Client: My target is a DsrE/DsrF-like family protein from Halobacteriales.

Its sequence is: MQTVFHLGSADRAARALSNARNLLGDETVRVDAVAVVANGDGVRALLRRGEYREDVADLGGRVDFLACANSLDRYDLTPDDLADGVDVVSSGVGELTRLQSGGYAYVKP

My starting minibinder, 76 residues long, is: MSPLAAEVFSLMAEIARRLPDYIDPIATQMAWYLEEIAEAAANGNGNGDDDDDDDFDDFDLEGFRDFLRELLAESQ

Predicted starting complex, target first:
């Protein structure tokens, strides 16, 4: 099973991260891959100095954190502002679409 | 309907014919776009409010258009 969590707002980040942790810890489910795609305001949850920096660091070995480049530009952020291990994709909506085409289940917390 | 949105719908129609594995994924993203439109309408924005951070940034329609264009080009 492959799952992508769509993080569209920073105020949803606690729920998204909790859902990802619960999925990784669920012994009834074989998890092959977990991703979090942040777009819009959601990219602020992946900031190096943000409230969730410890969660991102803790999960970074098991979860692919992906940030939308267009969203970063809109908020005048750069990849250097993101927590270590967060990858940048050219378009968040495009990445969500491509992952789903590749068999990822889509969850928007 | 804006010219950008009209182009997105035209690209989606072509993808539905040529790349059927993408039908459900693009419909899922379009549902997100429609939610953004509905939320903007529900806020009663008849006054032309220029507050754009919450309403505009949640869906990247231009990025979606560019993605759909590239997807069709790769399928050839």
């Amino acid at each position: 099973m492959q799952t992508v969590f769509h993080l569209g707002s920073a105020d949803r980040a606690a729920r998204a991260l909790s859902n990802a942790r619960n999925l990784l810890g669920d012994e009834t489910v074989r998890v092959d891959a977990v991703a979090v795609v942040a777009n819009g305001d959601g990219v602020r949850a992946l900031l190096r100095r943000g409230e969730y920096r410890e969660d991102v660091a803790d999960l970074g070995g098991r979860v692919d954190f992906l940030a939308c480049a267009n969203s970063l530009d809109r908020y005048d952020l750069t990849p250097d502002d993101l927590a270590d291990g967060v990858d940048v994709v050219s378009s968040g909506v495009g990445e969500l679409t491509r992952l789903q085409s590749g068999g990822y289940a889509y969850v928007k917390p | 309907m804006s010219p950008l949105a009209a182009e997105v719908f035209s690209l989606m129609a072509e993808i539905a014919r040529r790349l059927p594995d993408y039908i459900d994924p693009i419909a899922t993203q379009m549902a997100w776009y429609l939610e953004e439109i509905a939320e903007a309408a529900a806020n009663g924005n008849g006054n032309g409010d220029d507050d754009d951070d919450d309403d505009f940034d949640d869906f990247d329609l231009e990025g979606f258009r560019d993605f759909l264009r590239e997807l069709l080009a790769e399928s050839q």

What is the site like?

Consultant: It centres on a target helix carrying V93, G94, L96, T97, R98, Q100 and S101. Strand residues H6 and Y106, loop residues N39 and K108, and a helical patch with N70, R74 and Y75 extend the surface. All structures and binding effects here are computed estimates that only experiments could confirm.

Client: What does P25S do in the binder's second helix?

Consultant: It is predicted to be harmful. P25 rests against target T97, Q100 and S101, whereas the serine design has no reliable modelled placement. The proline ring may supply a nonpolar fit that a small hydroxyl side chain lacks. The start remains the running best.

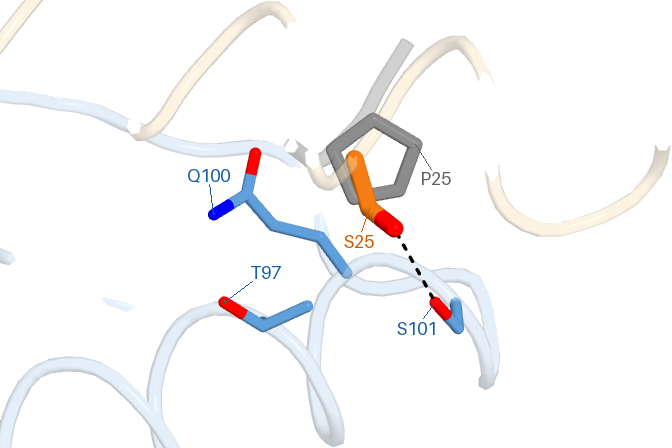
P25S beside target T97, Q100 and S101, with the old side chain gray, the new one orange and target residues blue. These views use one predicted model apiece and draw its polar contacts as dashes; some don't hold up in repeat predictions, and the text doesn't count them.

Client: And W32Y, further along that helix?

Consultant: Predicted affinity increases, making this the running best. Tryptophan lies against target H6, N39 and V93. Tyrosine keeps H6 and V93, reaches target K108 and hydrogen bonds to N39, suggesting that a ring with a hydroxyl suits this partly polar spot. Elsewhere, binder D58 gains contact with target G40 and a hydrogen bond to target Y75, while binder Q29 loses target V93.

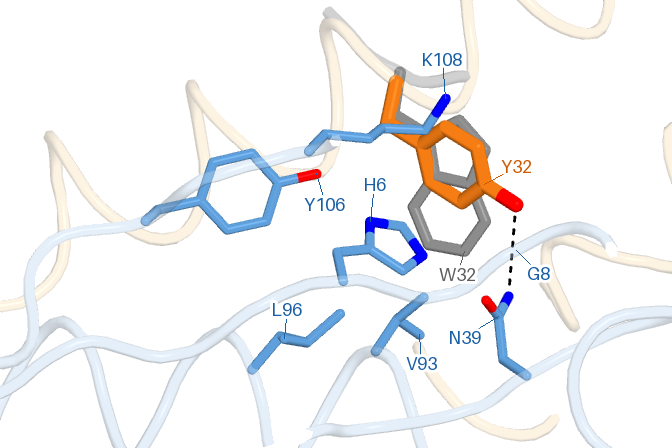
W32Y among target residues including H6, N39, V93 and K108.

Client: What about D58N in the third helix?

Consultant: That is predicted to impair binding, so D58 stays. Its backbone hydrogen bonds to target N39, and it also touches G40, forms a salt bridge with R74 and hydrogen bonds to Y75 on the target. The asparagine design cannot be placed with confidence. Since the two side chains are similar in shape, the lost negative charge is a likely cause.

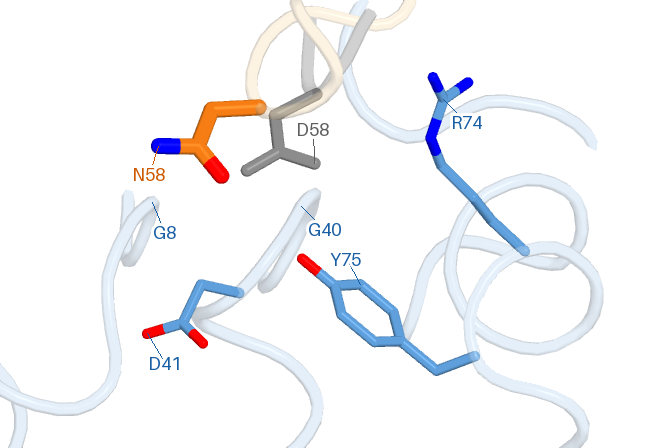
D58N near target G40, D41, R74 and Y75.

Client: How does the loop substitution D54Y fare?

Consultant: It is predicted to be harmless, but offers no gain and is not kept. Neither residue makes lasting contact with the target.

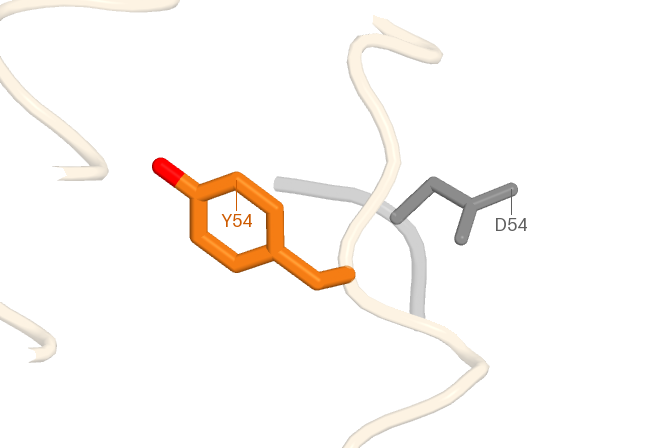
D54Y, with no target residue close enough to draw.

Client: What happens with Q29M in the second helix?

Consultant: Predicted affinity increases greatly, and this design becomes the running best. Glutamine touches only target L96, while methionine reaches target V93, L96 and Y106. A flexible nonpolar chain probably suits this hydrophobic patch better than an amide that needs hydrogen-bond partners. Binder E74 also gains a salt bridge with target R98, although binder Y32 loses target V93.

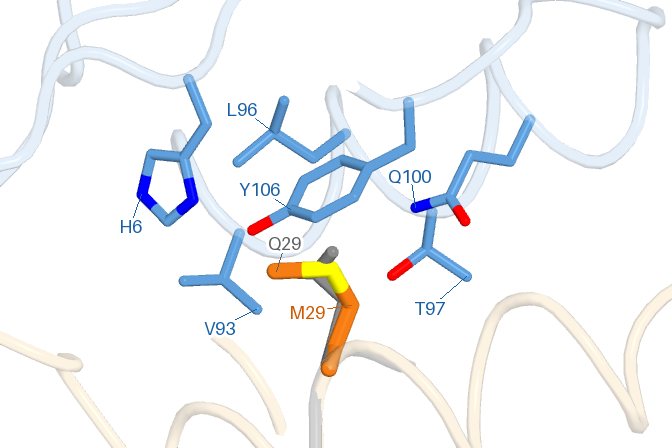
Q29M among target residues including V93, L96 and Y106.

Client: And D55Y in the third helix?

Consultant: Predicted affinity is about the same, so the running best stands. The backbone hydrogen bond from D55 to target R74 disappears, and tyrosine finds no stable partner. Binder D57 gains a salt bridge with that arginine, which may compensate.

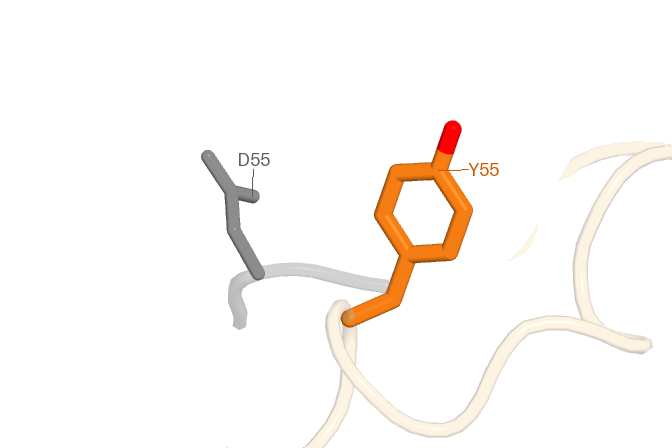
D55Y, with the old binder laid onto the new pose and no target residue near enough to show.

Client: What does Y22P do in the second helix?

Consultant: It is predicted to be very harmful and is dropped. Y22 lies against target T97 and S101, and the proline design yields no dependable bound arrangement. Proline removes the aromatic surface and lacks the backbone NH used in helical hydrogen bonding, so both packing and helix shape may suffer.

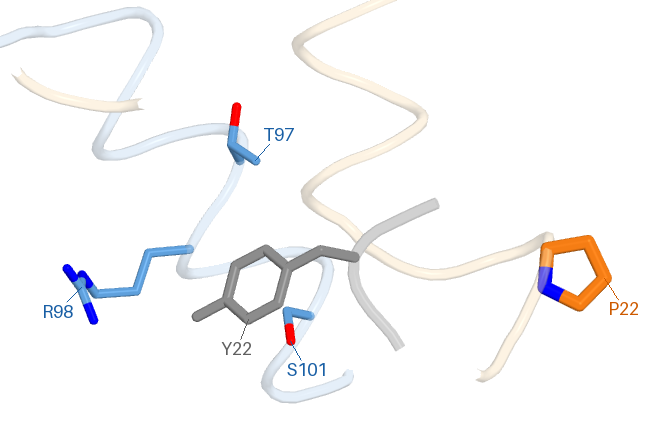
Y22P laid onto the earlier design's pose, beside target T97, R98 and S101.

Client: How about D57G in the third helix?

Consultant: Predicted affinity decreases, so D57 stays. Its backbone hydrogen bonds to target R74, which glycine only grazes. Binder D58 also loses its backbone bond to target N39, though binder Y32 regains target V93. Glycine's flexibility may loosen this stretch of helix.

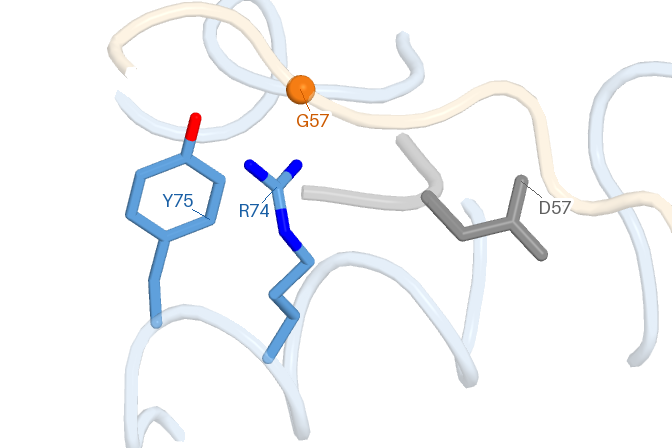
D57G near target R74 and Y75, with the old binder laid onto the new pose.

Client: And P3R in the first helix?

Consultant: This one is predicted to be harmless, with no advantage to carry forward. Neither residue engages the target consistently, and a new contact between binder D57 and target R74 brings no evident benefit.

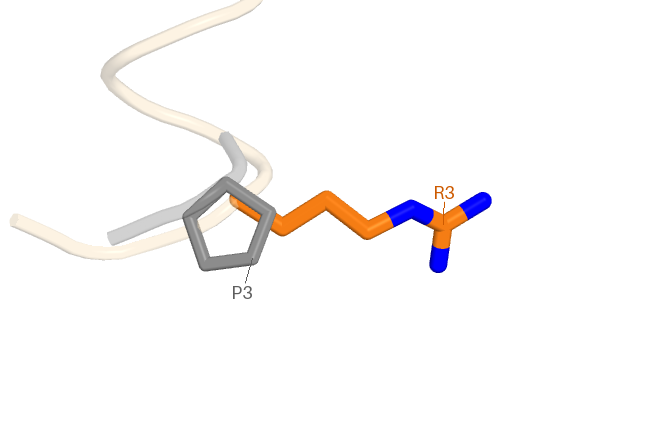
P3R, with no target residue within drawing range.

Client: What if I26L, in the second helix, is combined with D55Y?

Consultant: The pair is predicted to improve binding, and both enter the running best. Leucine, like isoleucine, only brushes target T97, and Y55 gives up the backbone bond to target R74. The gains lie elsewhere: binder Y22 hydrogen bonds to target S101, binder Y32 meets target V93, and binder D57 settles against target R74. D55Y alone makes little predicted difference, so I26L probably matters, by itself or with Y55. It may subtly reposition the helix, but its own contacts don't explain the result.

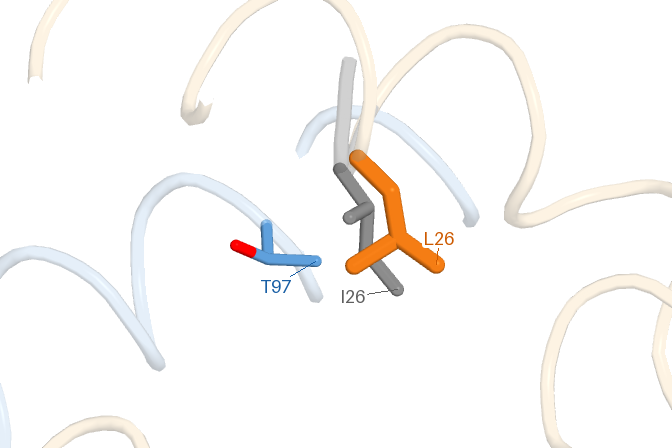
I26L beside target T97.

Client: How does D57G behave in this new background?

Consultant: It is again predicted to be harmful and is left out. Here D57 both presses against target R74 and forms a salt bridge with it, while glycine offers just a backbone hydrogen bond. Binder T28 gains a hydrogen bond to target Q100, binder E35 a salt bridge with target K108, and binder D58 a hydrogen bond to the backbone of target D41. These apparently fail to compensate. As before, the backbone bond from D58 to target N39 is lost, which hints that D57 supports its neighbour.

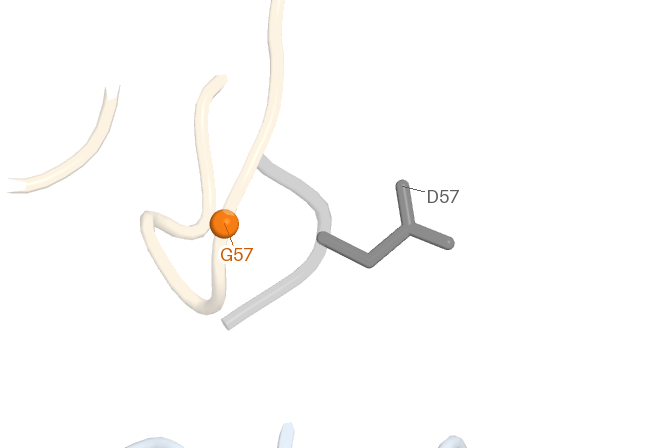
D57G, with the old binder laid onto the new pose and no target residue close enough to draw.

Client: What about P25Y together with M29I?

Consultant: Predicted affinity decreases sharply, and neither is kept. In the running best, P25 sits against target T97, Q100 and S101, and M29 against target V93 and L96. With both substitutions, the binder's placement is uncertain. Tyrosine may be too bulky, or branched isoleucine may lack methionine's reach, but their effects cannot be separated.

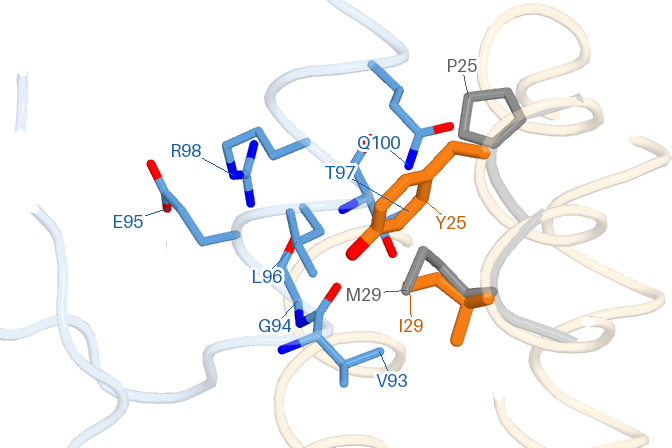
P25Y and M29I laid onto the earlier design's pose, near target V93, L96, T97 and Q100.

Client: And D21N in the second helix?

Consultant: Predicted binding hardly changes, and the running best stays. Both residues merely skim target S101, so the charge seems unimportant at this edge.

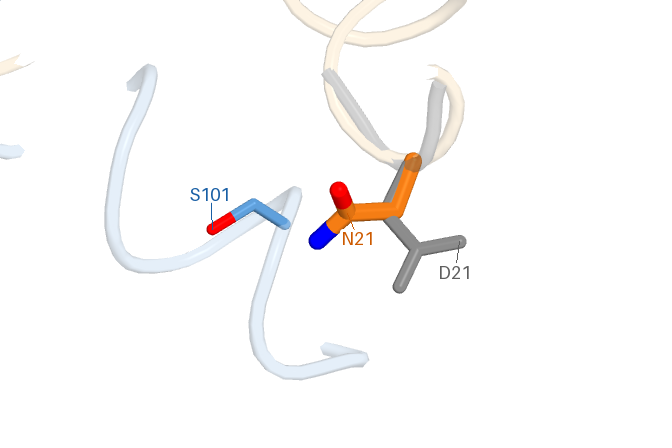
D21N beside target S101.

Client: What comes of I23A nearby?

Consultant: It is predicted to be harmless, though it is not adopted. Neither side chain holds a contact with the target. Binder L26 comes to rest on target T97, without a clear payoff.

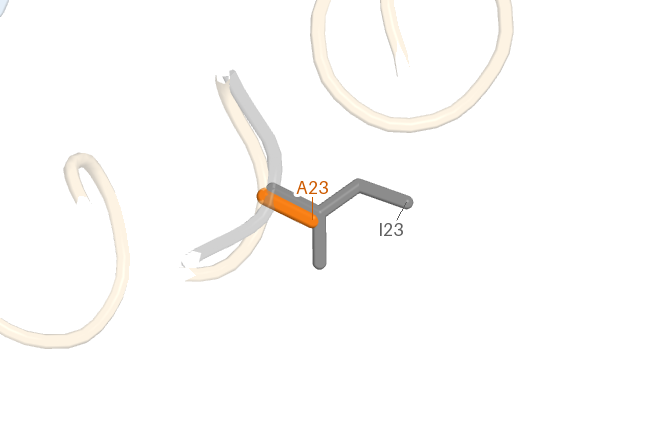
I23A, with no target residue near enough to appear.

Client: How does D54N do in the loop?

Consultant: Predicted affinity stays level, leaving the running best in place. Aspartate makes only glancing contact with target R74, and asparagine has no persistent partner. Together with D54Y, this suggests a tolerant position.

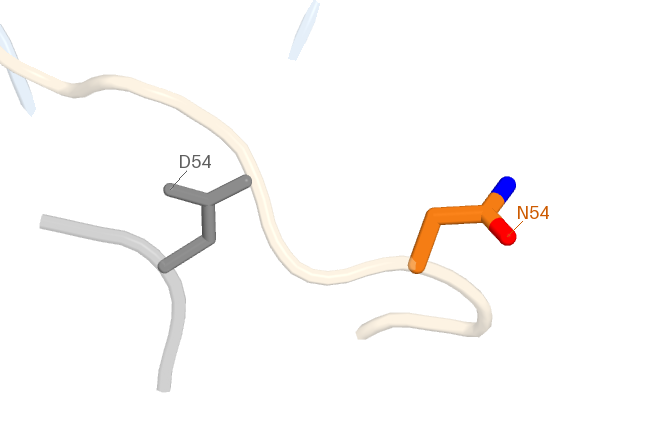
D54N, with the old binder laid onto the new pose and no target residue in drawing range.

Client: What about L4R in the first helix with F64M in the fourth?

Consultant: Together they are predicted to impair binding severely, so both are dropped. Position 4 has no stable target contact either way. F64 covers target V93 and G94, whereas methionine keeps only V93. Binder P25, Y32 and D57 also lose their packing against target T97, V93 and R74, respectively, although binder D60 gains a hydrogen bond to target S91. The flat ring may help seat the binder, or arginine may disturb its fold. Neither substitution can be blamed alone.

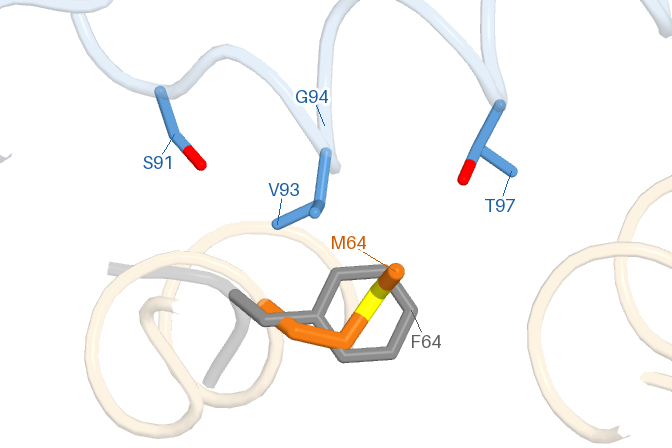
F64M near target S91, V93, G94 and T97.

Client: Which design is best overall?

Consultant: The one carrying I26L, Q29M, W32Y and D55Y. It is predicted to bind far better than the start, and its interface is modelled with confidence.

Its sequence is: MSPLAAEVFSLMAEIARRLPDYIDPLATMMAYYLEEIAEAAANGNGNGDDDDDDYFDDFDLEGFRDFLRELLAESQ

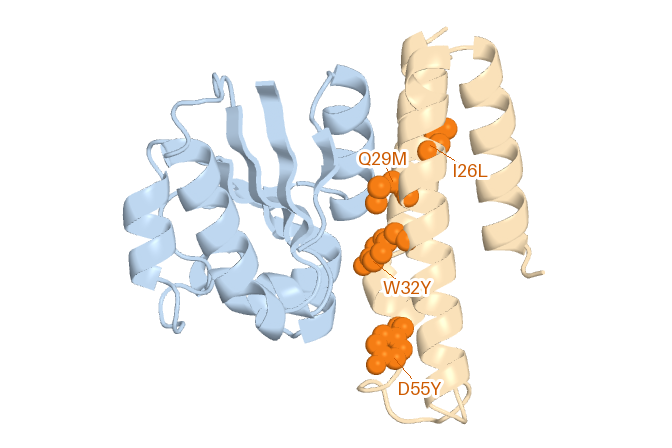
The whole final complex, with the target pale blue, the binder pale orange and side chains that differ from the start as orange spheres.

Client: So what does this target want from a binder?

Consultant: The predictions favor nonpolar packing around target V93 and L96, with polar partners nearby. On the binder, that means flexible, hydrophobic methionine at 29 and tyrosine at 32, which can both pack and hydrogen bond to target N39. Aromatic Y22 and compact P25 cover target T97 and S101, and L26 is favored in combination with Y55. Binder F59, F64 and F67 lay rings along the target helix, though their individual contributions are untested.

Near target R74 and Y75, the predictions favor aspartate at binder positions 57 and 58. Binder T28 against target Q100 and Y106, binder D60 against target N70, and binder E74 paired with target R98 complete the modelled interface.

Binder positions 3, 21, 23 and 54 tolerate the substitutions tried, with no predicted gain. The predictions argue against proline at 22, serine at 25, glycine at 57 and asparagine at 58, and against pairing P25Y with M29I or L4R with F64M.